# Minibinder variants against a Mesorhizobium DUF1311 protein

The target is a DUF1311 domain-containing protein from an unclassified Mesorhizobium.

Target sequence: MKRFLLATLVGLMIFTADARAAVDPRYKAEQSALIKCNQLWSAKLSVQRGDPYSLASKAQQLCAGQEAAYERAMRPILYYKEVADRHMRKIRAFQLKSNAAMIVKVRALMTKRKR

Starting binder sequence: DLFDIVKGKTPEEKDEVLDHAQDYFSKFIPDEELKEELKEAVKDFKEALRNGDREKAEEAKEIIEEIIDKPFDYEPNKAGDLSDSEIIKAVN

Predicted starting complex, target first:
Amino acid sequence: MKRFLLATLVGLMIFTADARAAVDPRYKAEQSALIKCNQLWSAKLSVQRGDPYSLASKAQQLCAGQEAAYERAMRPILYYKEVADRHMRKIRAFQLKSNAAMIVKVRALMTKRKR
Amino acid sequence: DLFDIVKGKTPEEKDEVLDHAQDYFSKFIPDEELKEELKEAVKDFKEALRNGDREKAEEAKEIIEEIIDKPFDYEPNKAGDLSDSEIIKAVN
Repeated sequence: MKRFLLATLVGLMIFTADARAAVDPRYKAEQSALIKCNQLWSAKLSVQRGDPYSLASKAQQLCAGQEAAYERAMRPILYYKEVADRHMRKIRAFQLKSNAAMIVKVRALMTKRKR
Repeated sequence: DLFDIVKGKTPEEKDEVLDHAQDYFSKFIPDEELKEELKEAVKDFKEALRNGDREKAEEAKEIIEEIIDKPFDYEPNKAGDLSDSEIIKAVN
């Protein structure tokens, strides 16, 4: 009885600790910072003339520091270089599309407010 | 790319590398259904590699890679958007 109760309590603590320890959550802060950097620079650049995708790429380049920090957090988690490389290509593509959409959105907002 | 992890290895070495990868990634997949999908996709990938079936190997690889990304869910469109006031502040 005492062994089963201790094993159950230890098992519960182990499951809780393993869930937290299985993935270092520091990537979440770096992910949030990267996304927010891209959103802010996309909004800032929206007032420039030019193709939304060209401006979106420029915004992304201005967040290179945050992207590098995100990459540094993710590579140990993903373990294999090839898996991490694919992940980074995927998130860069998603962020580029998101930046372009933000630029279109902000231009529409600014036009509406100037009326 | 998962093909690159197993490139140049014997069939037995490929199985060992893929088993290790499955064990590793399963630790941070919270959904039991996804863990089972990962197991099945890794099984399919191993079989396709042994059979030289590149089309089936590519299909299994894509499933594995998609499952691995799900815990990290990089979705900037679903992250909280800047409010209109934050946008106006950023533009000014």

All structures and changes in binding below are computed predictions, unconfirmed by experiment.

## Round 1

If the binder carries N77→K, is it predicted to bind more strongly than the starting design, the first reference?

No, predicted binding stays about the same, and the reference stands. Binder N77, in a loop, hydrogen-bonds to target S98, whereas lysine finds no lasting partner. That bond appears dispensable.

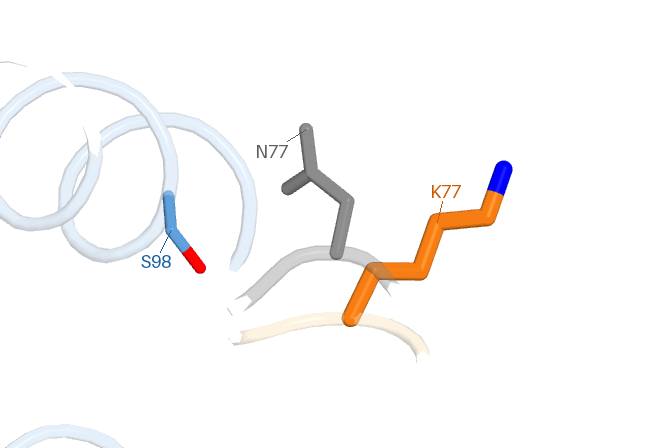
N77→K beside target S98, with the old side chain in gray, the new one in orange and target residues in blue. Throughout, dashed lines are the polar contacts of just the one model drawn; some don't hold up in repeat predictions, and the text doesn't count them.

## Round 2

Does the binder variant with H20→V and N77→Y enhance predicted binding?

No, it sharply reduces predicted binding and is dropped. In the reference, H20 on binder helix 2 rests against target Y79 and hydrogen-bonds to target Y80, a bond valine's side chain cannot make. The variant cannot be placed reliably on the target, however, so its contacts are unknown, and neither mutation can be blamed alone.

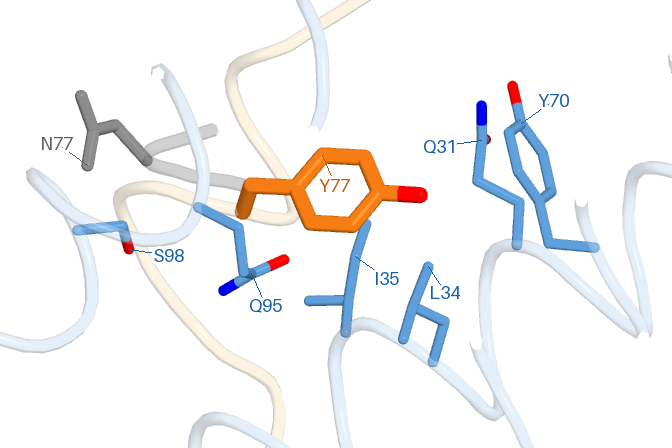
N77→Y, laid onto the reference's pose, near target Q31, L34, I35, Y70, Q95 and S98.

## Round 3

Is the binder's D69→W variant worth pursuing for binding?

No, it is predicted to bind worse. D69, on binder helix 4, forms salt bridges with target R86 and K90 and a hydrogen bond with target H87. Tryptophan instead lies against target H87, K90, I91 and F94. The added packing probably fails to repay the loss of an acid beside this positively charged patch.

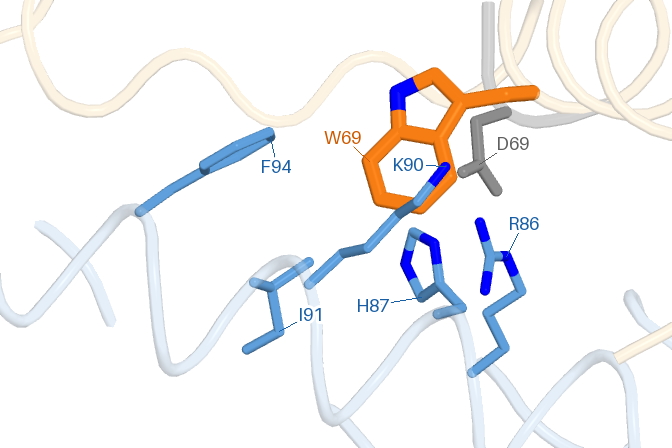
D69→W among target R86, H87, K90, I91 and F94.

## Round 4

In predicted binding, is the binder's D84→R variant an improvement or a regression over the reference?

Neither; it performs on par and is not kept. D84, on binder helix 5, has no persistent target contact, while the longer arginine reaches target L109. Elsewhere, binder E66 loses its salt bridge to target K90, which may offset any gain.

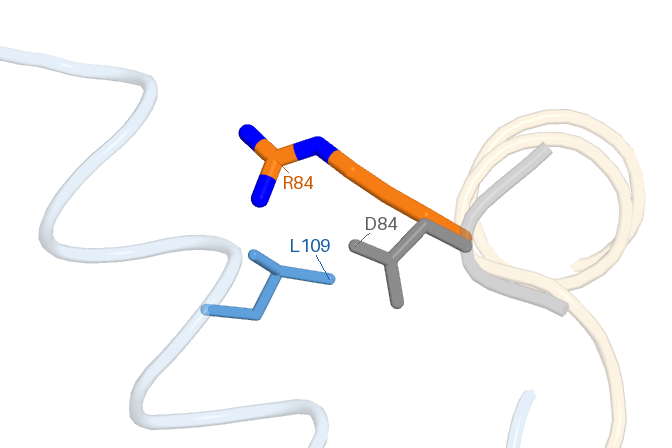
D84→R beside target L109.

## Round 5

If the binder carries E65→F, is its binding expected to get stronger?

Yes, it is predicted to strengthen, and this variant becomes the reference. E65, on binder helix 4, makes a salt bridge with target R86. Phenylalanine gives that up but spreads across target E82, V83 and R86. Meanwhile, binder E62 pairs with target R86 and binder I68 meets target V83, so the design may gain nonpolar contact while a neighbor supplies the charge.

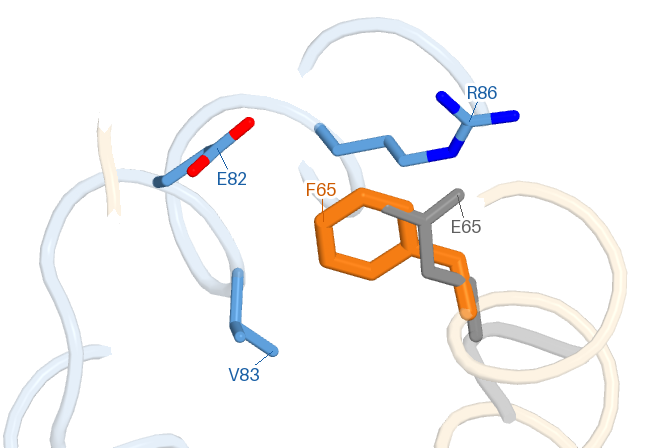
E65→F with target E82, V83 and R86.

## Round 6

Does the binder mutation I5→L enhance modelled binding?

No, modelled binding is essentially unaltered, and the reference stays. I5, on binder helix 1, touches target Y80. Leucine, the same size but differently branched, also reaches target E82, while binder F65 loses contact with that residue. The exchange looks roughly even.

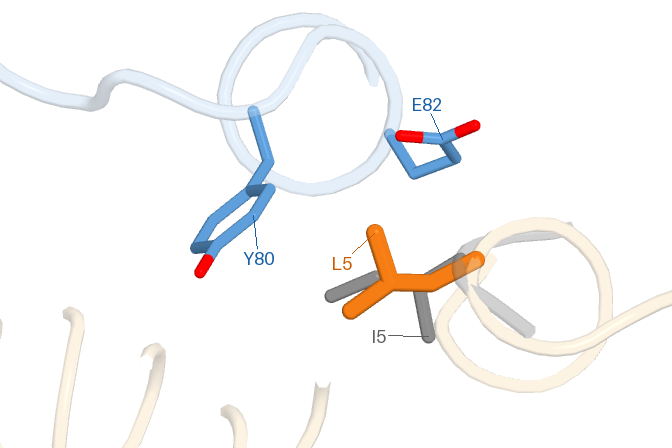
I5→L beside target Y80 and E82.

## Round 7

Is a binder combining I5→L with D73→P worth pursuing?

Yes, it is predicted to bind better, and both mutations enter the reference. L5 again touches target Y80 and E82. In the binder's loop, D73 only grazes target Q31, whereas P73 makes a backbone hydrogen bond to it. Since I5→L alone changes little, the gain points to proline, by itself or together with leucine. Its ring may hold the backbone in a shape that suits the target.

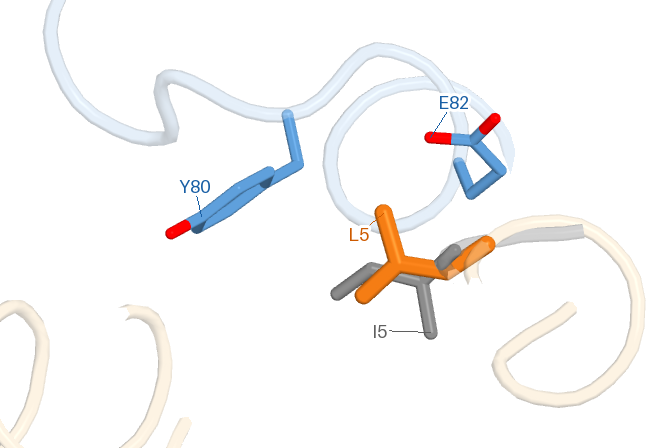
I5→L, one of this round's mutations, with target Y80 and E82.

## Round 8

Is the binder's I87→W variant a predicted improvement or a regression?

Neither; it is level with the reference, which keeps I87. This helix 5 residue sits against target V106 and L109, and tryptophan extends the contact to target M110 and R113. Isoleucine apparently already supplies what this largely nonpolar patch rewards.

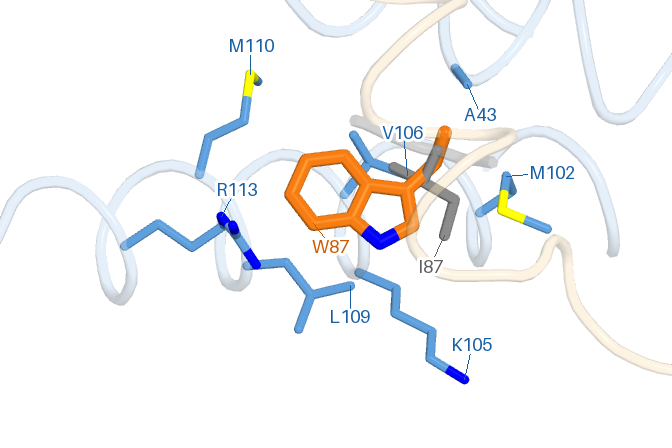
I87→W with nearby target residues, including V106, L109, M110 and R113.

## Round 9

If the binder carries F72→V and P76→V, does predicted binding get stronger?

No, it is predicted to weaken instead, so neither mutation is kept. In the binder's loop, F72 nestles against target M74, I77 and L78; valine keeps M74 but trades the others for target V23 and Y27. Binder P76 fits against target I35, F94, Q95 and S98, a surface that valine only skims. Looser packing at either position could explain the decline.

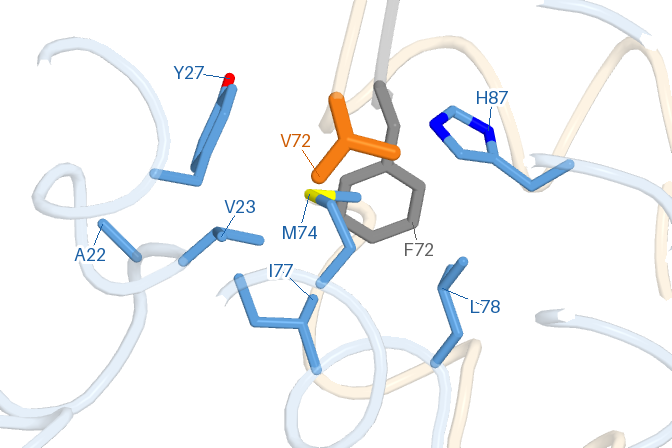
F72→V with nearby target residues, including V23, Y27, M74, I77 and L78.

## Round 10

Does the binder variant with A21→M and F65→L enhance computed binding?

No, computed binding is about the same, and the reference holds. On binder helix 2, methionine keeps alanine's packing and backbone hydrogen bond with target Y80. Binder L65 stays against target R86 and adds a backbone hydrogen bond to it, but loses target V83. Together, these nonpolar swaps seem tolerated.

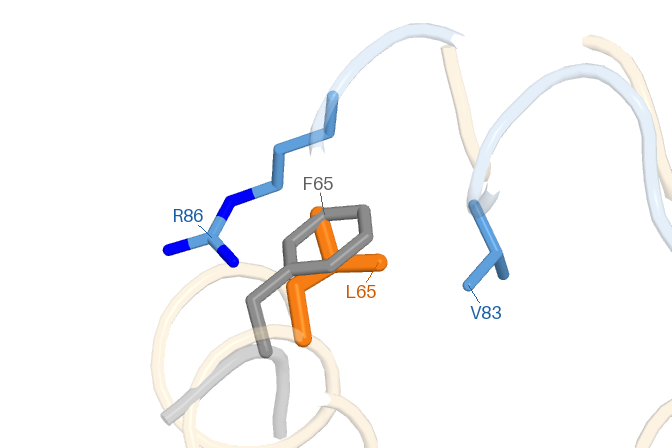
F65→L beside target V83 and R86.

## Round 11

Is a binder with V17→L and Y74→W worth pursuing?

No, it is predicted to bind far worse. Y74, in the binder's loop, lodges among target Q31, L34, I35, Y70, I91 and Q95, hydrogen-bonding to the last. Tryptophan reaches target F94 but loses that bond and target L34 and Y70, while binder P76 and N77 also shed contacts. On binder helix 2, position 17 loses only a faint touch on target Y80. A poor fit of the bulkier ring is the likelier cause, though it is not tested alone.

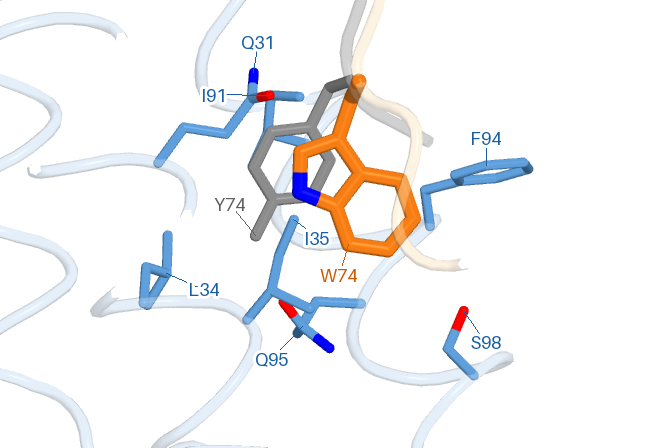
Y74→W among target Q31, L34, I35, I91, F94, Q95 and S98.

## Round 12

In predicted binding, is the binder with D1→H and Y74→L an improvement or a regression?

A large regression, so the reference is unchanged. Binder H1 lacks the backbone hydrogen bond that D1 makes with target E82. Binder L74 touches only target K90 and I91 and has no hydroxyl to offer target Q95, while binder P76 again comes away from target Q95 and S98. This strengthens the case for tyrosine, although the change at position 1 may contribute.

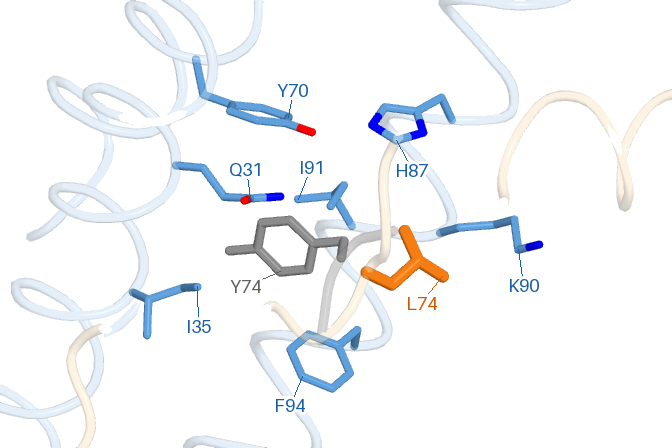
Y74→L with nearby target residues, including Q31, I35, Y70, K90 and I91.

## Round 13

If the binder carries F65→E, is its binding expected to get stronger?

Yes, predicted binding strengthens, making this the new reference. Glutamate gives up target V83 but restores the salt bridge to target R86, which binder E62 relinquishes. Binder D4 also gains contact with target E82.

This reverses round 5, yet each direction is favored in its turn. The binder now carries L5 and P73, so the preference may depend on context, but the contacts do not explain the reversal.

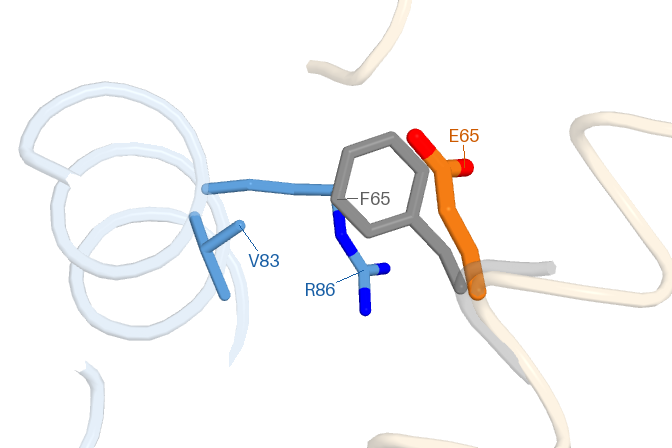
F65→E beside target V83 and R86.

## Round 14

Does the binder mutation I88→L enhance predicted binding?

No, predicted binding is essentially unaltered, and I88 stays. From binder helix 5, either side chain leans on target R113, so branching seems to matter little here.

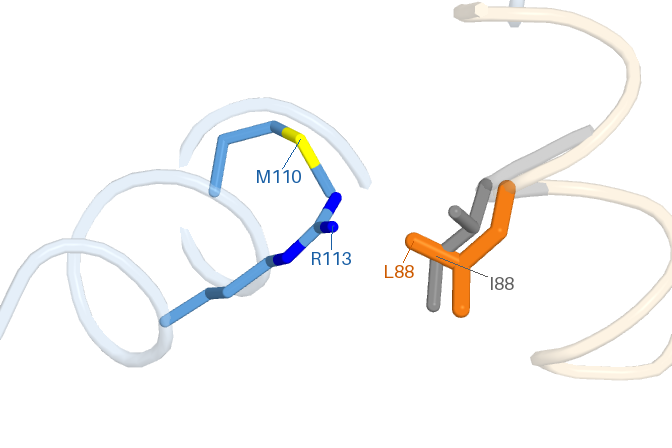
I88→L near target M110 and R113.

## Round 15

Is the binder's A21→F variant worth pursuing?

Not for binding, which is predicted to be about unchanged. Like alanine, phenylalanine rests on target Y80 and makes a backbone hydrogen bond to it, while binder L5 loses touch with target E82. As with methionine in round 10, the extra bulk finds no new partner.

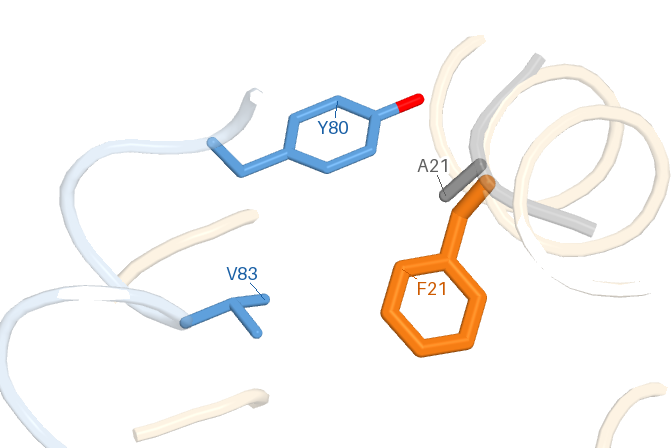
A21→F near target Y80 and V83.

## Round 16

In modelled binding, is the binder's P73→Y variant an improvement or a regression?

A large regression, so P73 remains. Its backbone hydrogen bond to target Q31 dwindles to a glancing contact with tyrosine. Like the original aspartate, tyrosine leaves the backbone freer than proline does, which supports the idea that loop shape matters here.

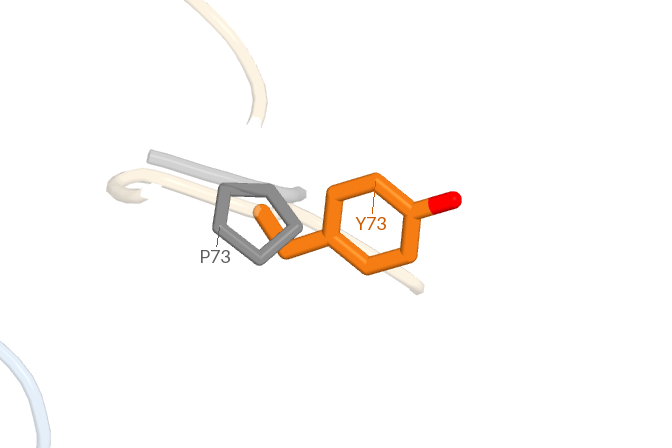
P73→Y, with no target residue close enough to be drawn.

## Round 17

If the binder carries N77→H, does predicted binding get stronger?

No, it is predicted to stay about the same, and the reference keeps N77. Histidine merely brushes target S98, where asparagine makes a hydrogen bond. As in round 1, losing that bond seems to cost little.

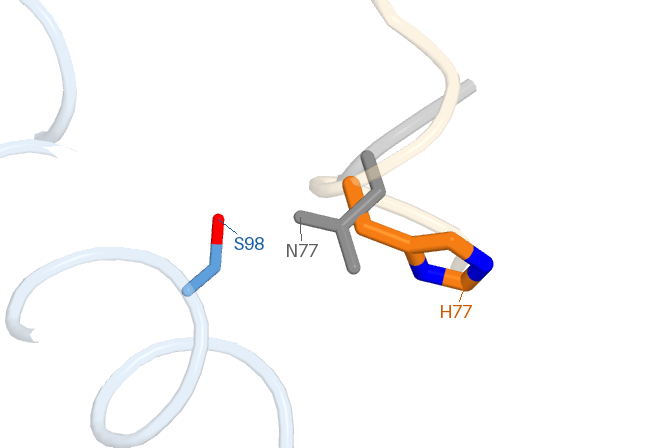
N77→H beside target S98.

## The best design and what this target wants

The best design is the reference from round 13. It differs from the start only by I5→L and D73→P, and is predicted to bind far better.

Final binder sequence: DLFDLVKGKTPEEKDEVLDHAQDYFSKFIPDEELKEELKEAVKDFKEALRNGDREKAEEAKEIIEEIIDKPFPYEPNKAGDLSDSEIIKAVN

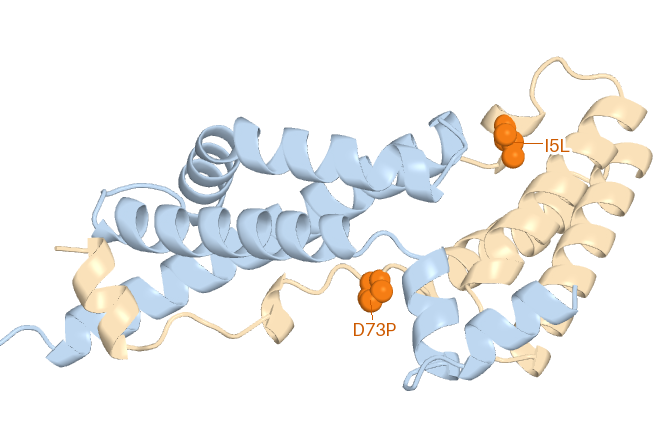
The final complex, with the target in pale blue, the binder in pale orange and the side chains from I5→L and D73→P as orange spheres.

Above all, the predictions favor a closely fitted binder loop: proline at 73, its backbone bonded to target Q31, and tyrosine at 74, lying against target L34, I35 and I91 and bonded to target Q95. Binder F72 and P76 add nonpolar packing on either side. The evidence for positions 72, 74 and 76 comes from paired mutations, as does the case for keeping binder H20 beside target Y79 and Y80.

Facing target R86 and K90, the predictions favor an acid at binder position 69 and, in the final context, at 65. Binder positions 5, 21, 87 and 88 accept the nonpolar alternatives tried, 77 accepts lysine or histidine, and 84 accepts arginine, none with a clear gain on its own. The predictions argue against putting large aromatics at 69 or 73, replacing Y74, or swapping both F72 and P76 for valine.